Designing a minibinder against a DUF3168 domain-containing protein

An exposed β-strand beside an acidic loop poses a mixed chemical problem: a partner must satisfy backbone hydrogen bonds, cover nonpolar side chains and compete with water for charged groups. The target presenting this site was a DUF3168 domain-containing protein from a Verrucomicrobiota bacterium.

Target sequence: MPETTTSGEQILEAVVAGPDGANRLFTVTGAANVQILASGDPDPVNPTWTFLVGPTLTRGQFYRAIAAASVASQGVSKRGVPSDYTVQINSVEADWDDESERVEVRVELFLSSSRATVNVNQLRYWVTILAQI

Starting minibinder, 94 residues: SPSMSIEDVLDAAVDYVEGKPPTEDELRDLVRKAVEEEAKEADPKASYYRFNIELKGKNKGLAEIIVKKGDIDDIVDDLLDSLLVLAENLVANN

Predicted complex (target, then binder):
């Protein structure tokens, strides 16, 4: 299965107090390089895009993740005529993925245009991960 | 006729953007065939066709093109436009 490529990931780690003793807090930032293109109709589409971030964790180590994301690179194209469009993020979710043993970020977008291609080429993310030591 | 994948059609779109064969009309015919093939396997309840393309080389990754179902000529126009946008992006990054 092809993977979404990421670039420029940075991880900061701190030891923090948690419910069962000392925990690890990771702050993870970076970019997900995507190619999401939607065209045609003025009605919106809601593509979902996923990518993996942060360190490998076991099921027992993972407590919680929360994430934010933004569109870092977008465009619109209609051959010959400029067009109206909307690109926005509807939701960003983060949870541990057992197959990869990493946190998976899931972004749902909202794309609309008036008979033009709207594309999103890069998302930037910020994820906080709480895990046991 | 040969197997028609969306990746094959993208390769043709890249050639077109670079000033090589096929012609736009020939590319449009390839796009129509790709839509017809996708229609055979698509969920009939979905309002959109989705084309997932595995990109190679410098642009390694996954691309997704989403086209609303409707009149076949509109679907072909929309998919062709998206493929040309993607092809231009690939050429610009090369």

Initially, the binder's second strand paired with target Q35, L37 and S39, while its third helix lay against target L37, S39, R79 and T117. Each candidate was made from, and compared with, the best design so far, called the parent. Residues belong to the binder unless marked as the target's. All structures and binding effects were computed and would require experimental confirmation.

1. D81S+S82R altered two third-helix residues that hydrogen-bonded to target T117, with S82 also bonding to target S39. The variant was predicted to bind far more weakly than the parent. No reliable complex emerged; arginine may have been too bulky for the serine's place, although the edits were not separated.

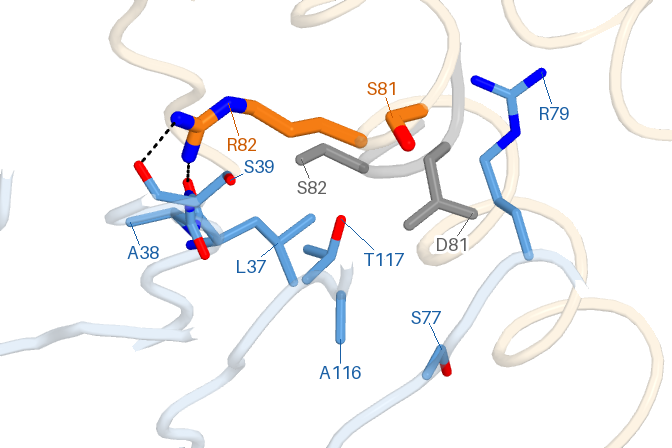
D81S+S82R near target S39, R79 and T117, with old side chains gray, new ones orange and target residues blue. Dashes in these pictures mark polar contacts in a single prediction; a bond that most other predictions lack is treated as absent in the text.

2. K68N+N89Q replaced a second-strand lysine salt-bridged to target D41 and D43, and a third-helix asparagine that grazed target Q35, N119 and N121. The predicted outcome for engagement was an improvement, and this candidate became the parent. N68 hydrogen-bonded to the backbone of target D41 and D43, and Q89 to target Q35. A short amide may have suited the loop, while glutamine offered extra reach.

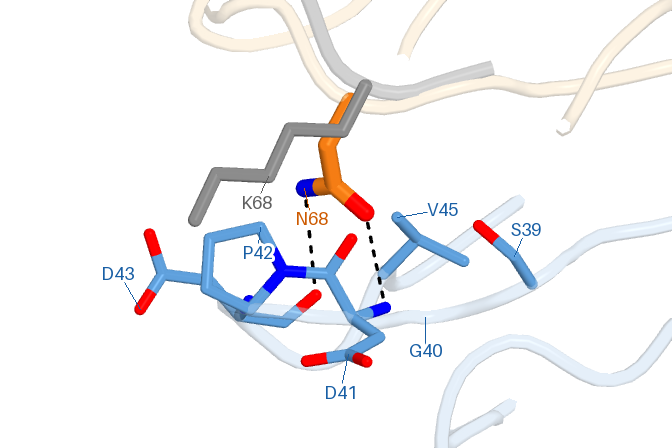
K68N beside target D41, P42 and D43.

3. E64F+I65E+N68K changed the second strand, where E64 paired with target Q35 and L37, I65 rested on target L37, and N68 held the acidic loop. The computed verdict for binding was severe impairment. No dependable placement was found, possibly because a carboxylate at 65 was a poor partner for leucine.

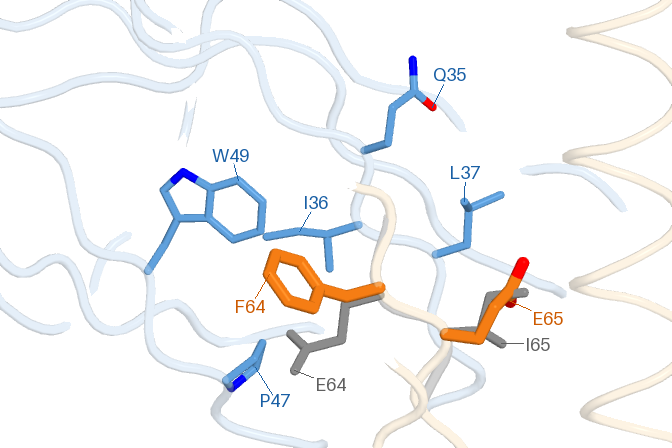
E64F+I65E near target Q35, L37 and W49.

4. N68Y+Q89N exchanged the amides that bonded to the target's loop backbone and to target Q35. Much weaker binding than the parent's was expected. The complex could not be modelled confidently; the ring may have fitted the loop poorly, and the shorter amide may have lost reach.

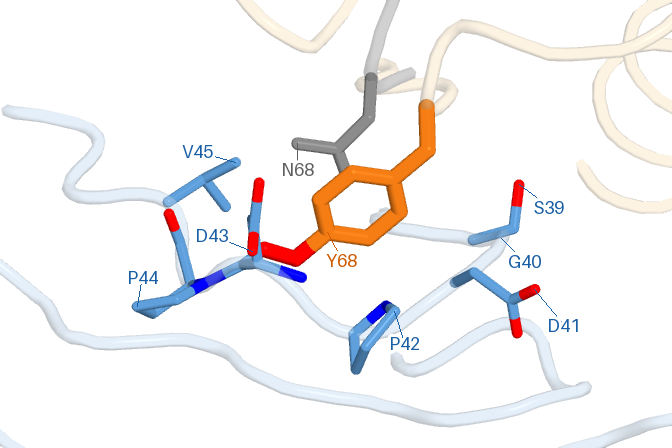
N68Y beside target D41, P42 and D43.

5. L62K+E64L replaced two second-strand residues lying against target W49, with L62 also touching target P2. The modelled outcome was a loss of engagement. K62 touched target E3 and W49, and L64 preserved the strand pairing, so the contacts offered no clear explanation.

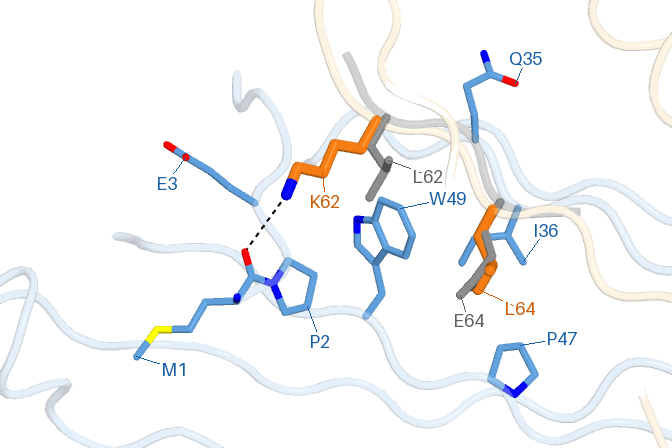
L62K+E64L near target P2, E3 and W49.

6. E7D+N68K shortened a first-helix residue without stable target contact and replaced the loop-binding asparagine. The predicted verdict was impaired binding. K68 formed a salt bridge with target D43 but lacked the asparagine's bonds to the loop backbone, suggesting that charge pairing was an inadequate substitute.

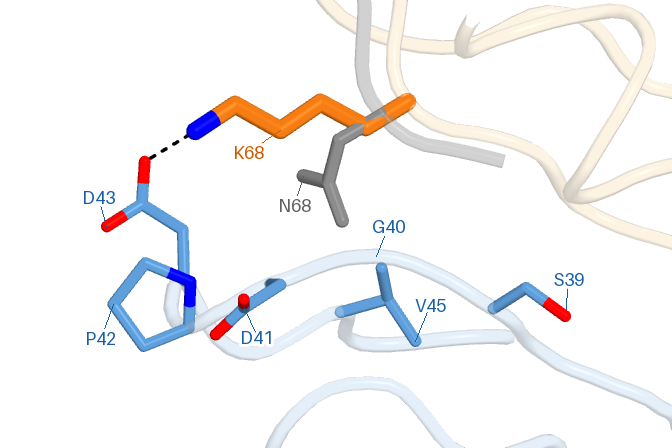
N68K beside target D41 and D43.

7. L62E+N68K removed the leucine touching target P2 and W49, together with the same asparagine. The variant was computed to bind more weakly than the parent. E62 bonded to the backbone of target E3 but left target W49, while K68 again paired with target D43. Uncovering the tryptophan or losing the asparagine's bonds could each have contributed.

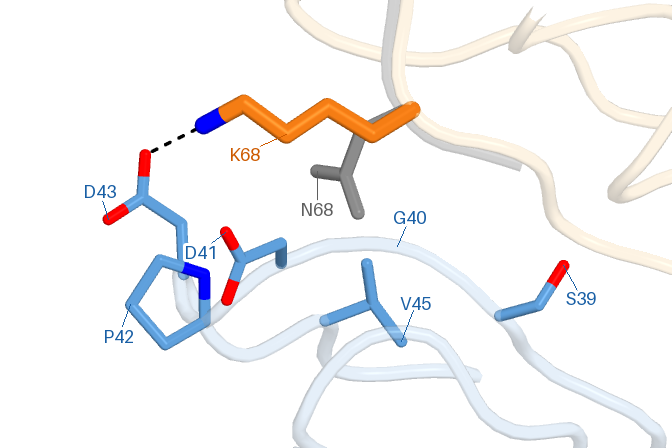
N68K near target S39, D41 and D43.

8. L62K+I65L changed the residues resting on target P2 and W49 and on target L37, respectively. The predicted result for engagement was a loss. Both kept their partners, but L86 lost contact with target Q35. Altered branching at 65 may have disturbed nearby packing, though a cost from K62 was also possible.

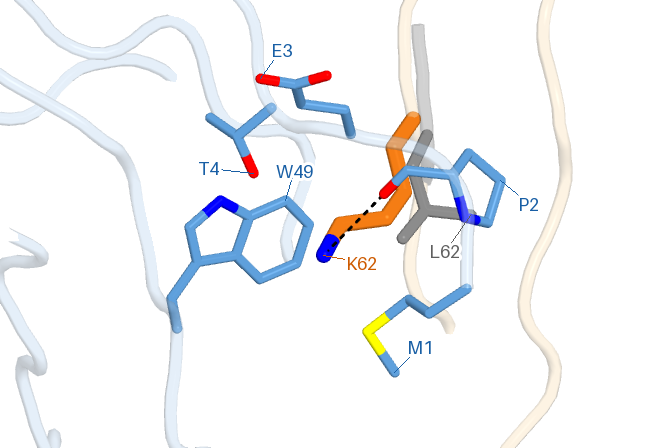
L62K near target P2 and W49.

9. Y48D+L62K+E64L replaced a first-strand tyrosine lying on target V45 and both residues covering target W49. The computed verdict was improved binding, and all three edits were carried forward. D48 scarcely reached target V45, K62 touched target P2, E3 and W49, and L64 retained the strand pairing. Only Y48D distinguished this candidate from candidate 5, so it made the difference in this background, for reasons the contacts did not reveal.

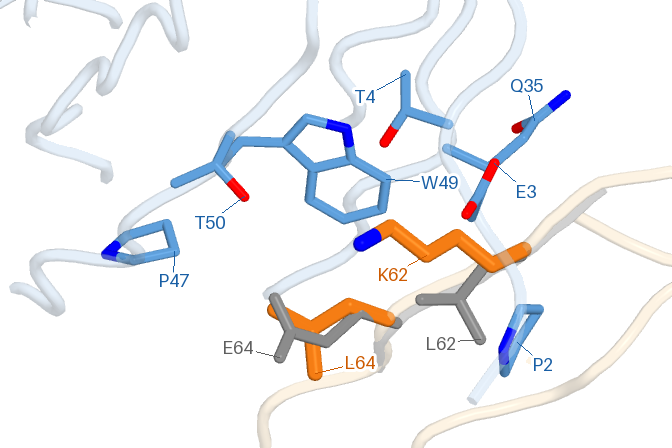
L62K+E64L near target P2, E3, Q35 and W49.

10. L55S+A63Y+I66L altered L55, which grazed target Q35, A63, which lay against it, and I66, which touched target V45 and P47. Weaker binding than the parent's was predicted. Y63 and L66 kept their partners, but K62 left target W49, and the third helix lost polar contacts with target R115 and T117. The reshaped strands may have shifted the binder's seating.

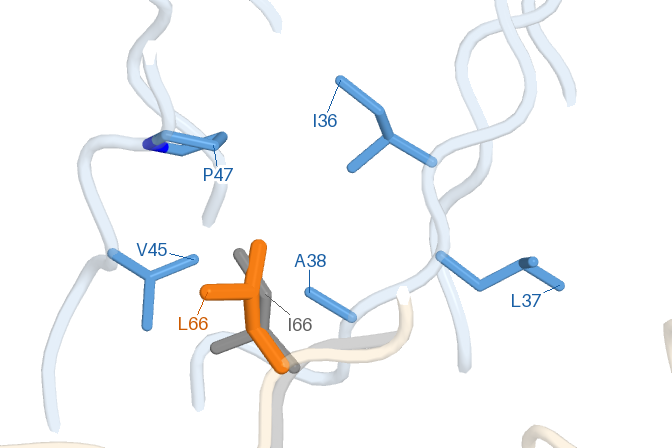
I66L among target A38, V45 and P47.

11. L64E+I66V+N68K+Q89D changed two residues paired with the target strand, the loop-binding asparagine, and a glutamine now bonded to target N121. The modelled outcome was a large loss of engagement. No credible complex was obtained. Removing both amides was a plausible cause, but no single edit could be blamed.

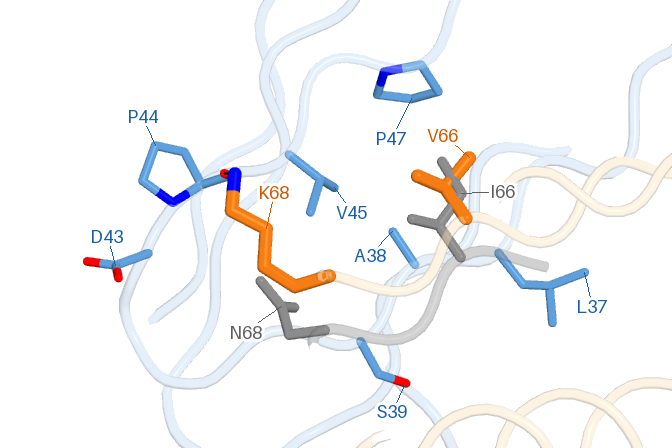
I66V+N68K near target L37, D43 and V45.

12. G61E+I65V+L80I+L86R altered I65 and L86, both against target L37, along with G61, which skimmed target P2 and E3, and L80, which skimmed target R79. The predicted verdict was greatly impaired binding. V65 and R86 still touched target L37, and R86 bonded to target Q35, but helix links to target R115 and T117 broke. Placing a charge beside the target's leucine may have been costly.

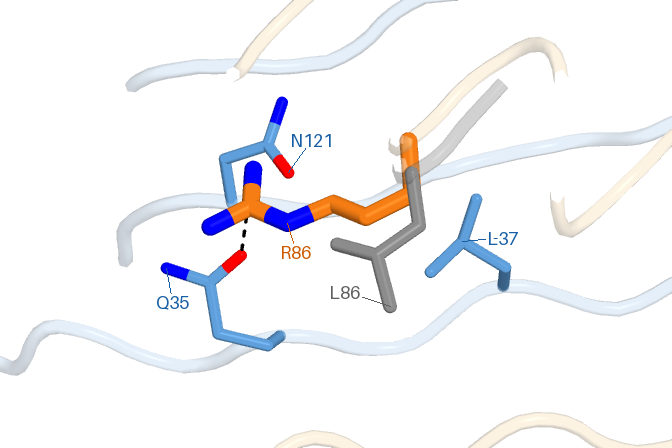
L86R near target Q35, L37 and N121.

13. N68Y+D78L replaced the asparagine bonded along the target loop and a third-helix aspartate salt-bridged to target R115. The variant was expected to bind far more weakly than the parent. Y68 hydrogen-bonded to target D43, and L78 lay against target S39 and R115. The lost bonds to the loop backbone probably mattered, perhaps alongside the missing salt bridge.

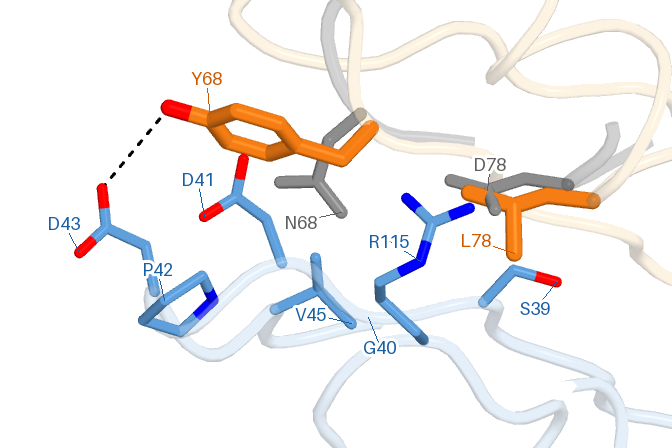
N68Y+D78L near target S39, D41, D43 and R115.

14. G70K+I75A+D78E+S82A changed loop residue G70 and helix residue I75, neither in stable target contact, plus the partners of target R115 and T117. The computed outcome was improved engagement, making this the parent. K70 bonded to the backbone of target D41, E78 rested on target S39, A82 made only marginal contact, and A75 made none that lasted. An added hold on the acidic loop may have outweighed the lost helix bonds, although no edit was isolated.

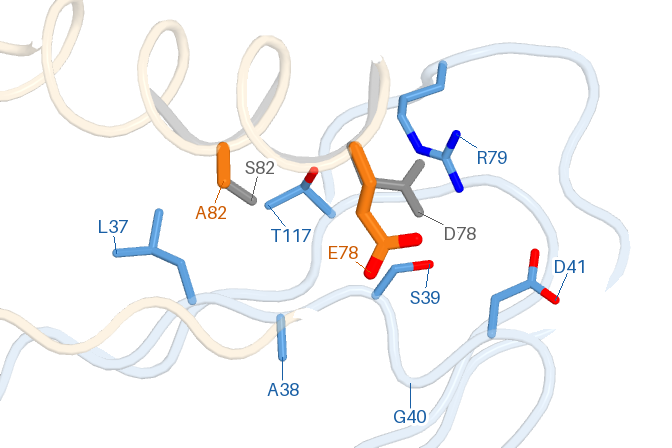
D78E+S82A near target L37, S39 and T117.

15. E78D+D81L altered the glutamate on target S39 and an aspartate salt-bridged to target R79. The predicted verdict was essentially unchanged binding, and the parent was retained. D78 hydrogen-bonded to target S39, while L81 spread across target S77, R79, A116 and T117. These gains may have offset the lost salt bridge.

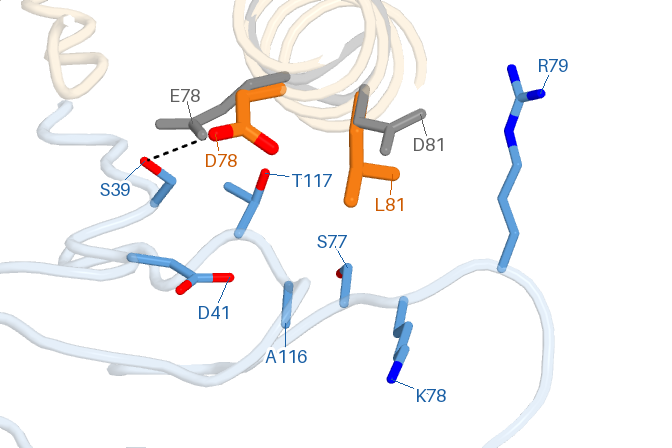
E78D+D81L near target S39, S77, R79 and T117.

16. I66V+D81A trimmed the isoleucine on target V45 and P47 and the aspartate paired with target R79. The variant was predicted to bind more strongly than the parent, and both edits were kept. V66 retained its strand pairing and contact with target V45, and A81 still touched target R79. The contacts did not explain the gain, though alanine may have avoided the cost of dehydrating a carboxylate.

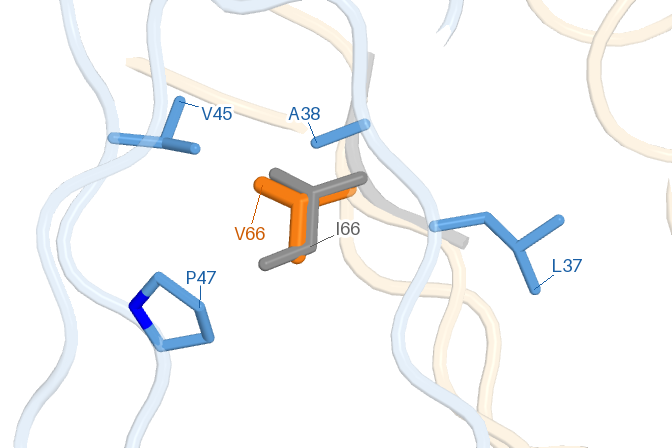
I66V near target L37, V45 and P47.

Candidate 16 was the best overall, with a confidently modelled interface and far better predicted binding than the start. It carried Y48D+L62K+E64L+I66V+K68N+G70K+I75A+D78E+D81A+S82A+N89Q.

Final sequence: SPSMSIEDVLDAAVDYVEGKPPTEDELRDLVRKAVEEEAKEADPKASDYRFNIELKGKNKGKALIVVNKKDIDDAVDELLAALLVLAEQLVANN

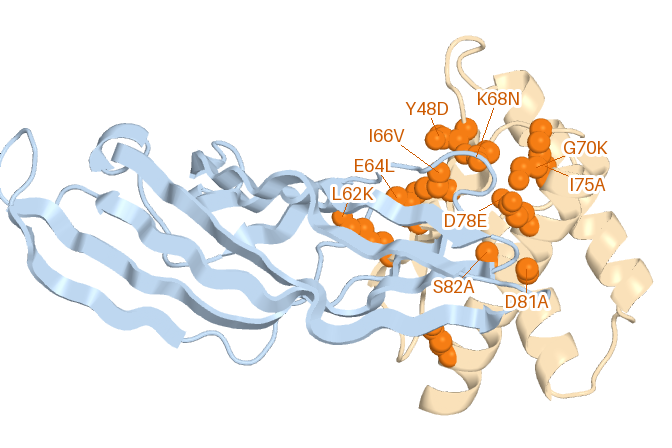
The final complex, with the target pale blue, the binder pale orange and side chains differing from the start as orange spheres.

The predictions favored a binder whose backbone at 64 and 66 paired with target Q35 and L37, with nonpolar I65, V85 and L86 around target L37 and a branched aliphatic residue at 66 against target V45. They favored amides on either side: asparagine at 68 for the acidic loop's backbone, and glutamine at 89 for target Q35 and N121. Lysine at 70, alanine at 81 and 82, and aspartate at 48 with K62 and L64 were supported only in combination. The predictions disfavored candidates with lysine or tyrosine at 68, charge at 65 or 86, or bulk at 63 or 82, although each of these came with other edits. Overall, they favored backbone hydrogen bonds and nonpolar packing, and none of the starting salt bridges survived.